Biochemist: The nanobody covers a patch of helices and loops on methylenetetrahydrofolate reductase from Strongyloidea, where charged side chains lie among hydrophobic ones and exposed backbone.

The target sequence is: MNYNIVGYPLGHPESPSYKADLLYLKSKCDAGAQFIVTQLFFEAEVFEQFVRDCREMGITVPIIPGIMPIMGYDSIRRIATLSQLTIPESILSDLEPIKHDDDAVRKYGTIKAIEMCRRILSNGSAPSIHLYTMNREGACR

The starting nanobody is: QLQLVESGGGLVQAGGSMRLSCAASRNIRFDDVGWHRQAPGKQRELVAKIYLTRTSYADSVKGRFTISRDNTKNTVYLQMNSLKVEDTAVYYCAAESGISDEEYWGQGTQVTVSS

In silico complex, binder last:
Amino acid sequence: MNYNIVGYPLGHPESPSYKADLLYLKSKCDAGAQFIVTQLFFEAEVFEQFVRDCREMGITVPIIPGIMPIMGYDSIRRIATLSQLTIPESILSDLEPIKHDDDAVRKYGTIKAIEMCRRILSNGSAPSIHLYTMNREGACR
Amino acid sequence: QLQLVESGGGLVQAGGSMRLSCAASRNIRFDDVGWHRQAPGKQRELVAKIYLTRTSYADSVKGRFTISRDNTKNTVYLQMNSLKVEDTAVYYCAAESGISDEEYWGQGTQVTVSS
């Protein structure tokens, strides 16, 4: 019994296709899943397209974006590798000149997360945000 | 509407390599794009798929074939290494958008692997 289900805006690594991902998600919602929380992504446009695709498929439950603020150059690269995700080139280009300045990277990541959250909430694509906190050792200490 | 044009096929010796290209008439960033192949007398089979950066492969080609895309050129590639005679087929590029029932297909390109 699932209260929620995970959606994959960038595609599920073990799925035969993106459409198959959406059909599976639809079947779970029809069987009683009450909301979707997404795997992390790096661009609001990717989430917005995922929501449009879900709605056009007839999925009506809330879709909650899973966002991980960038807190360090090495840590986000490690997380992306483990999650089988590619960091957008534009973000990597922004990080290169500041990659050795931990405070600058954290500030950049905070700004980017806020921008993404504001865009998603303001256009009605989601009712709330889920923040992933996998590697916050420095922040929690 | 979407038009797909395959290129890069031809004759290659077993053990060799070949790269196929699938050029699209529009941006395909959010299209699920795949390569299929059909050998003489056999059913068409999916070889590889890509959506955004996520890829998947048929068991028969894993480790030998790599699908990739360049969105600035609206092109999807299939790099085929360690080719076998069994890889001989017409290779087709196909695309579909998220929930659409519409599939778009190229005309195909012949790949022939000689022993």

Structural biologist: All structures and binding effects here are computed rather than measured, and may be mistaken. Numbering runs sequentially along each chain, without an antibody scheme. Each variant is compared with the parent sequence, meaning the best design so far.

Biochemist: Would a variant with alanine in place of Ile99, in CDR3, outcompete the parent sequence?

Structural biologist: Yes, it is predicted to. Both side chains rest against the target's helical Glu56 and Met57, so the contacts alone don't explain the gain. Ala99 is carried forward.

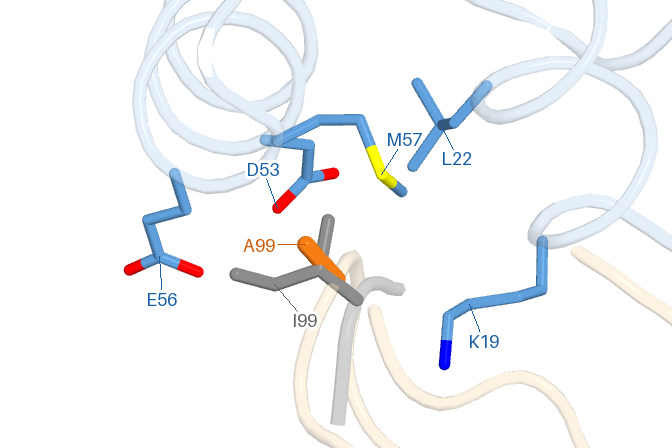
Alanine (orange) in place of Ile99 (gray), with target residues including Glu56 and Met57 in blue. Throughout, dashed lines are the polar contacts of just the one model drawn; a bond that most other predictions lack is treated as absent in the text.

Biochemist: Should leucine in place of Arg54, in CDR2, be considered a downgrade?

Structural biologist: Yes, a severe predicted downgrade. Arginine hydrogen-bonds to the target backbone at Gly11 and Gln84 and lies against Gly11 and Pro13. Leucine's side chain cannot make such bonds, which may be the cause, but the variant cannot be placed reliably on the target. Arg54 stays.

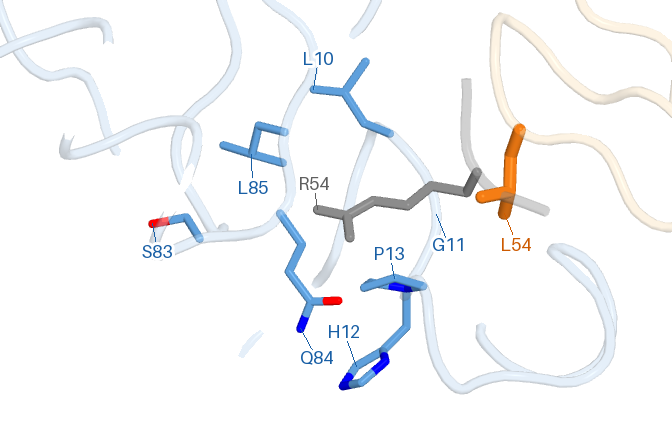
Leucine in place of Arg54, with target Gly11, Pro13 and Gln84.

Biochemist: Does binding rise with valine in place of Leu52, in CDR2?

Structural biologist: Yes, predicted binding rises. Valine keeps the contact with target Leu10, which the binder's Tyr51 and Arg54 now also reach, and Tyr51 gains a hydrogen bond to target Tyr18. The shorter side chain may let its neighbours settle closer. Val52 joins the parent sequence.

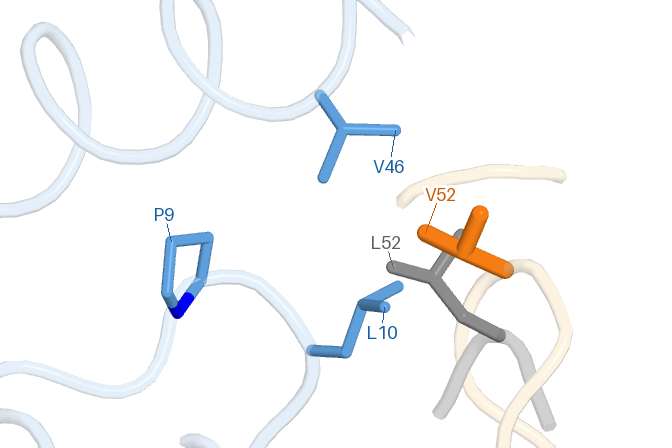
Valine in place of Leu52, with target Pro9, Leu10 and Val46.

Biochemist: What is glutamate in place of Asp32, in CDR1, likely to do to binding?

Structural biologist: Enhance it, by prediction. Both acids touch target Tyr18 and hydrogen-bond to its backbone, but glutamate also meets target Ser17. Its extra methylene may give a more comfortable reach, although binder Tyr51 loses its hydrogen bond to Tyr18. Glu32 is kept.

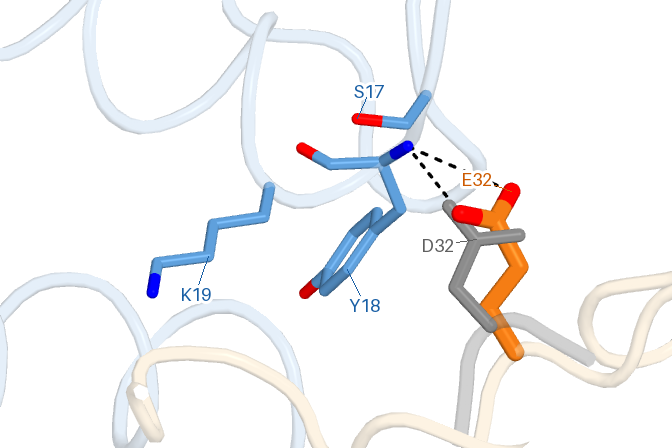
Glutamate in place of Asp32, with target Ser17, Tyr18 and Lys19.

Biochemist: Would a variant with phenylalanine in place of Arg54 outcompete the parent sequence?

Structural biologist: No, it is expected to lose. In this parent, arginine hydrogen-bonds to the target backbone at Leu10, Gly11 and Gln84. The ring retains only the contact with target Pro13, suggesting that these loops need hydrogen-bond donors more than hydrophobic bulk.

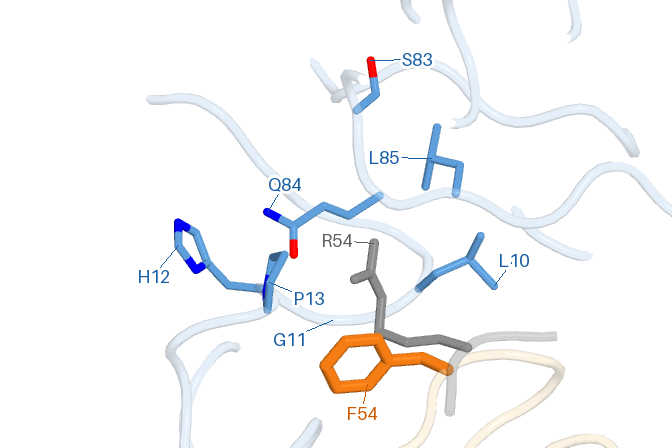
Phenylalanine in place of Arg54, with target Leu10, Gly11, Pro13 and Gln84.

Biochemist: Is glutamate in place of Ala99 a step down?

Structural biologist: No, essentially a lateral move in the predictions. Alanine touches target Glu56, whereas glutamate hydrogen-bonds to target Gln49 and forms a salt bridge with Arg52. However, it lies against the target's like-charged Asp53. Target Lys19 also trades a salt bridge with binder Glu96 for a hydrogen bond to the backbone of binder Ser97. Gains and losses may cancel, and Ala99 stays.

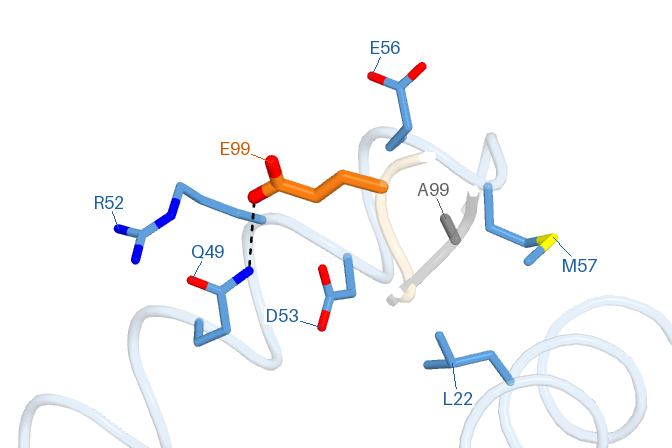
Glutamate in place of Ala99, with target Gln49, Arg52, Asp53 and Glu56.

Biochemist: Does binding go up with valine in place of Ala99?

Structural biologist: No, computed binding stays flat. Valine reaches target Asp53 and Met57 as well as Glu56, but covering more of this helix brings no evident benefit, so the mutation is not kept.

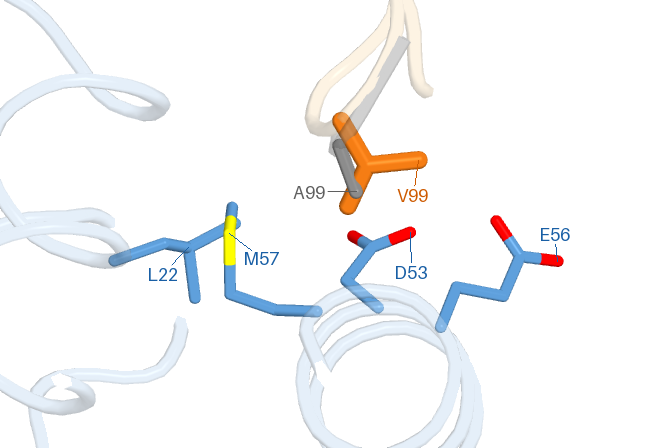
Valine in place of Ala99, with target Asp53, Glu56 and Met57.

Biochemist: How is leucine in place of Thr53, in CDR2, likely to affect binding?

Structural biologist: It is predicted to diminish it. Threonine touches only target Thr86. Leucine adds target Leu10, Phe42 and Pro88, plus a hydrogen bond between its backbone and that of Thr86, while binder Arg54 picks up target Ser83 and Leu85. These richer contacts leave the loss unexplained, and Thr53 stays.

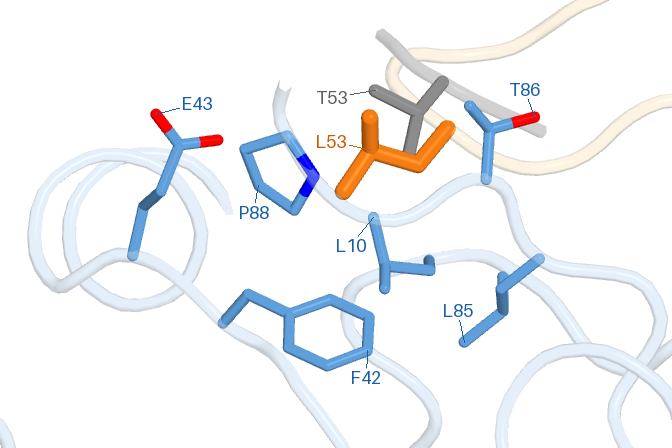
Leucine in place of Thr53, with target Leu10, Phe42, Thr86 and Pro88.

Biochemist: Would a variant with tryptophan in place of Lys49, in CDR2, beat the parent sequence?

Structural biologist: No, the prediction is that it loses. Both residues hydrogen-bond to the backbone of target Pro16, and tryptophan also leans on Pro16 and Ser17. The cost may lie in its rigid bulk or the missing positive charge, but the contacts don't settle that.

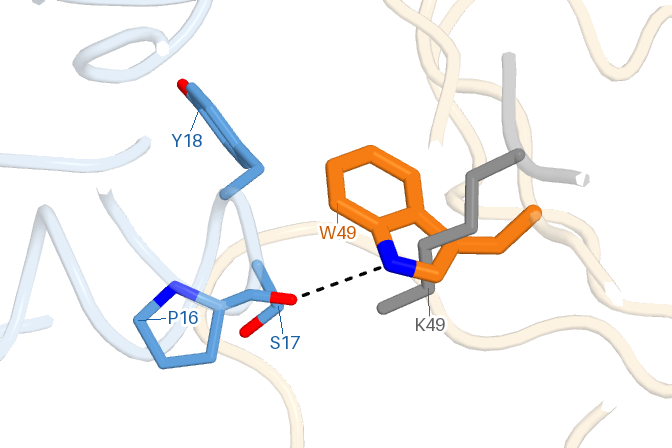
Tryptophan in place of Lys49, with target Pro16, Ser17 and Tyr18.

Biochemist: Should we count isoleucine in place of Tyr51, in CDR2, as a downgrade?

Structural biologist: Yes, a large one, as modelled. Tyrosine spans the target's Leu10, in a loop, and Tyr18, in a helix. Isoleucine touches only Tyr18, and its branched shape is probably a poor substitute for a broad, flat ring.

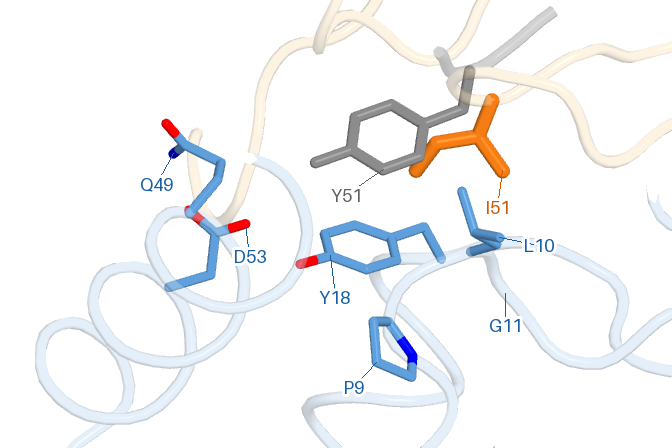
Isoleucine in place of Tyr51, with target Leu10 and Tyr18.

Biochemist: Does binding rise with tyrosine in place of Phe30, in CDR1?

Structural biologist: No, predicted binding falls. Phenylalanine lies along a target helix at Glu45, Val46 and Gln49, and tyrosine loses the Glu45 contact. The added hydroxyl may shift the ring or be costly to remove from water.

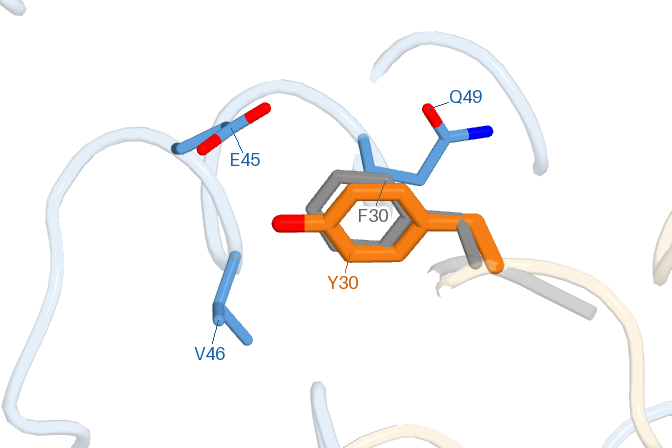
Tyrosine in place of Phe30, with target Glu45, Val46 and Gln49.

Biochemist: What would aspartate in place of Tyr51 probably do to binding?

Structural biologist: Diminish it greatly, by prediction. Aspartate loses target Leu10 and only grazes Tyr18. Binder Glu32 also loses target Ser17, and binder Arg54 loses its hydrogen bond to target Gly11 and its contact with Pro13. A short, charged group on this hydrophobic patch seems to unsettle its neighbours too.

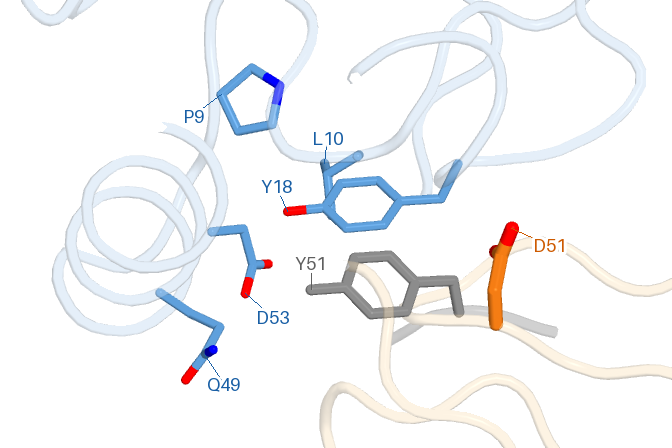
Aspartate in place of Tyr51, with target Leu10 and Tyr18.

Biochemist: Would a variant with tryptophan in place of Thr53 outcompete the parent sequence?

Structural biologist: No, it is predicted to lose. Tryptophan keeps the contact with target Thr86 and adds a hydrogen bond to target Glu43, so no missing contact accounts for it. Since leucine also fares worse, this position may prefer a small side chain.

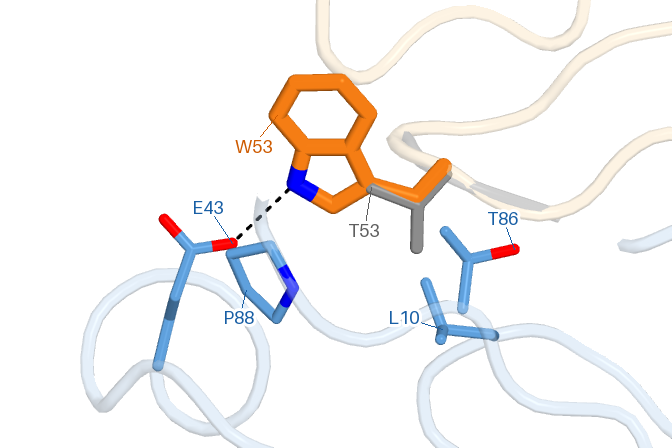
Tryptophan in place of Thr53, with target Glu43 and Thr86.

Biochemist: Is glycine in place of Arg29, in CDR1, a downgrade?

Structural biologist: Yes, a predicted downgrade. Arginine forms salt bridges with target Glu43 and Glu45, while glycine makes no lasting contact. Leaving that acidic pair without its positive partner is the likely cost, perhaps along with a more flexible binder loop.

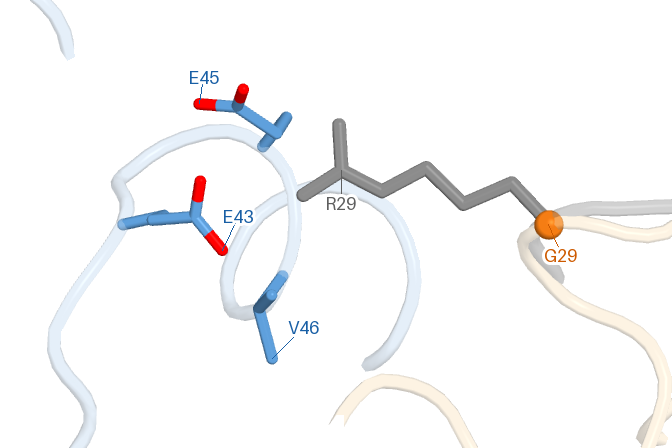
Glycine in place of Arg29, with target Glu43 and Glu45.

Biochemist: Does binding increase with histidine in place of Ala99?

Structural biologist: No, modelled binding is about level. Histidine keeps the contact with target Glu56 and adds a hydrogen bond to target Asp53. That bond may do little more than replace one to water, and the parent sequence retains alanine.

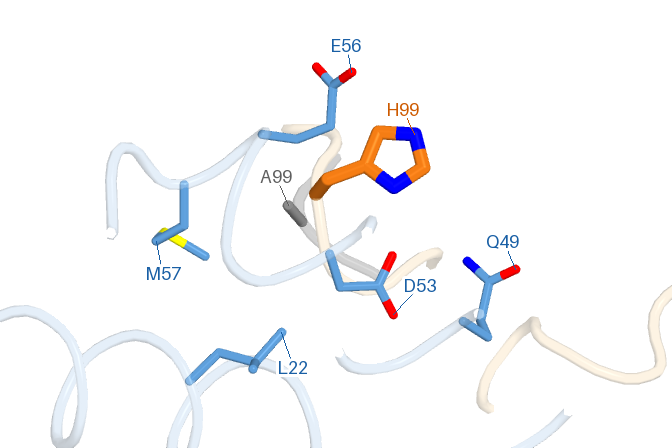
Histidine in place of Ala99, with target Asp53 and Glu56.

Biochemist: What is leucine in place of Tyr51 likely to do?

Structural biologist: It is expected to weaken binding sharply. Leucine touches both target Leu10 and Tyr18, just as tyrosine does, so the contact partners don't explain the drop. Together with isoleucine and aspartate, it suggests a need for tyrosine's ring, its hydroxyl or both.

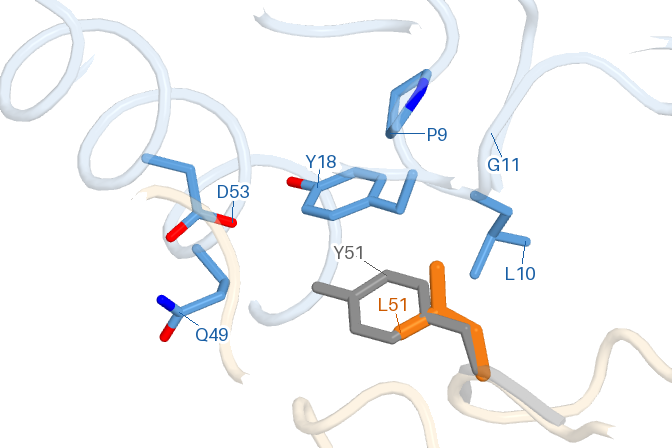
Leucine in place of Tyr51, with target Leu10 and Tyr18.

Biochemist: Would a variant with arginine in place of Glu32 win against the parent sequence?

Structural biologist: No, it is predicted to lose by a wide margin. Arginine still touches target Tyr18, but the hydrogen bond to its backbone and the Ser17 contact disappear. Binder Arg29 loses its salt bridge to target Glu45, and binder Tyr51 and Ala99 part from target Tyr18 and Glu56, respectively, though binder Val52 gains target Val46. Replacing a hydrogen-bond acceptor with a long, positive donor may shift the whole interface.

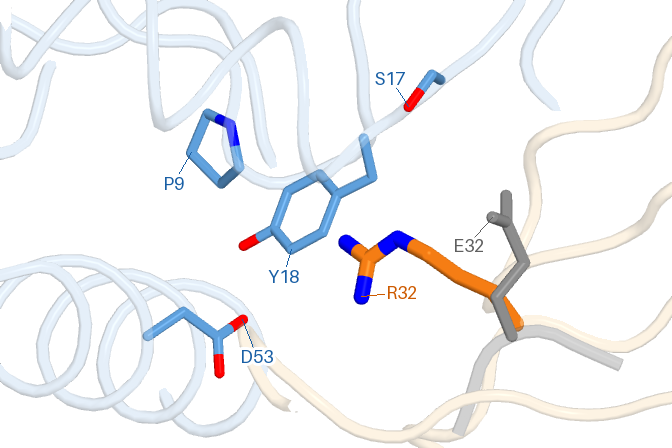
Arginine in place of Glu32, with target Ser17 and Tyr18.

Biochemist: Should glycine in place of Glu32 be considered a step down?

Structural biologist: Yes, a steep one in the predictions. Glycine has no stable hold on target Ser17 or Tyr18, and binder Glu96 loses its salt bridge to target Lys19. Both removing and reversing the charge do badly, which suggests that the carboxylate's bond to the target backbone matters.

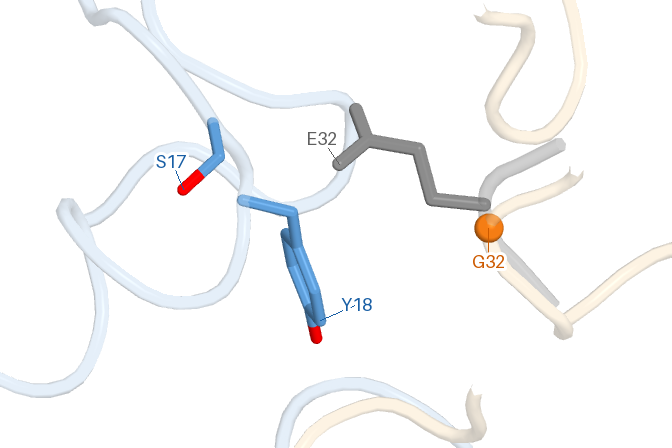
Glycine in place of Glu32, with target Ser17 and Tyr18.

Biochemist: Which design ranks highest overall?

Structural biologist: The one with alanine in place of Ile99, valine in place of Leu52 and glutamate in place of Asp32. It is predicted to bind far better than the starting nanobody, with a confidently modelled interface.

Its sequence is: QLQLVESGGGLVQAGGSMRLSCAASRNIRFDEVGWHRQAPGKQRELVAKIYVTRTSYADSVKGRFTISRDNTKNTVYLQMNSLKVEDTAVYYCAAESGASDEEYWGQGTQVTVSS

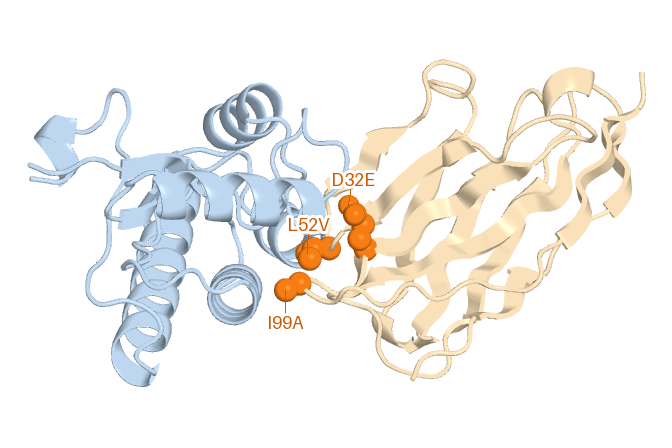
The whole final complex, with the target pale blue, the binder pale orange and the side chains that differ from the start as orange spheres.

Biochemist: What does this target want from a binder?

Structural biologist: The predictions favor three binder residues above all. Glu32 offers a carboxylate to the backbone of target Tyr18, Tyr51 lays an aromatic ring across target Leu10 and Tyr18, and Arg54 donates hydrogen bonds to the target backbone at Leu10, Gly11 and Gln84.

In support, they favor a positive Arg29 beside target Glu43 and Glu45, the plain ring of Phe30 along the helix, and Lys49 at the backbone of target Pro16. Binder Glu96 and Asp101 pair with target Lys19, though no variant tests them directly. Compact residues suit binder positions 52 and 53. Position 99 is tolerant, with valine, glutamate and histidine about matching alanine, although isoleucine does worse.

The predictions argue most strongly against losing the binder's acid at 32, putting aliphatic or acidic residues at 51, or making 54 hydrophobic. They also discourage bulky hydrophobic residues at 49 and 53, even when these touch more of the target.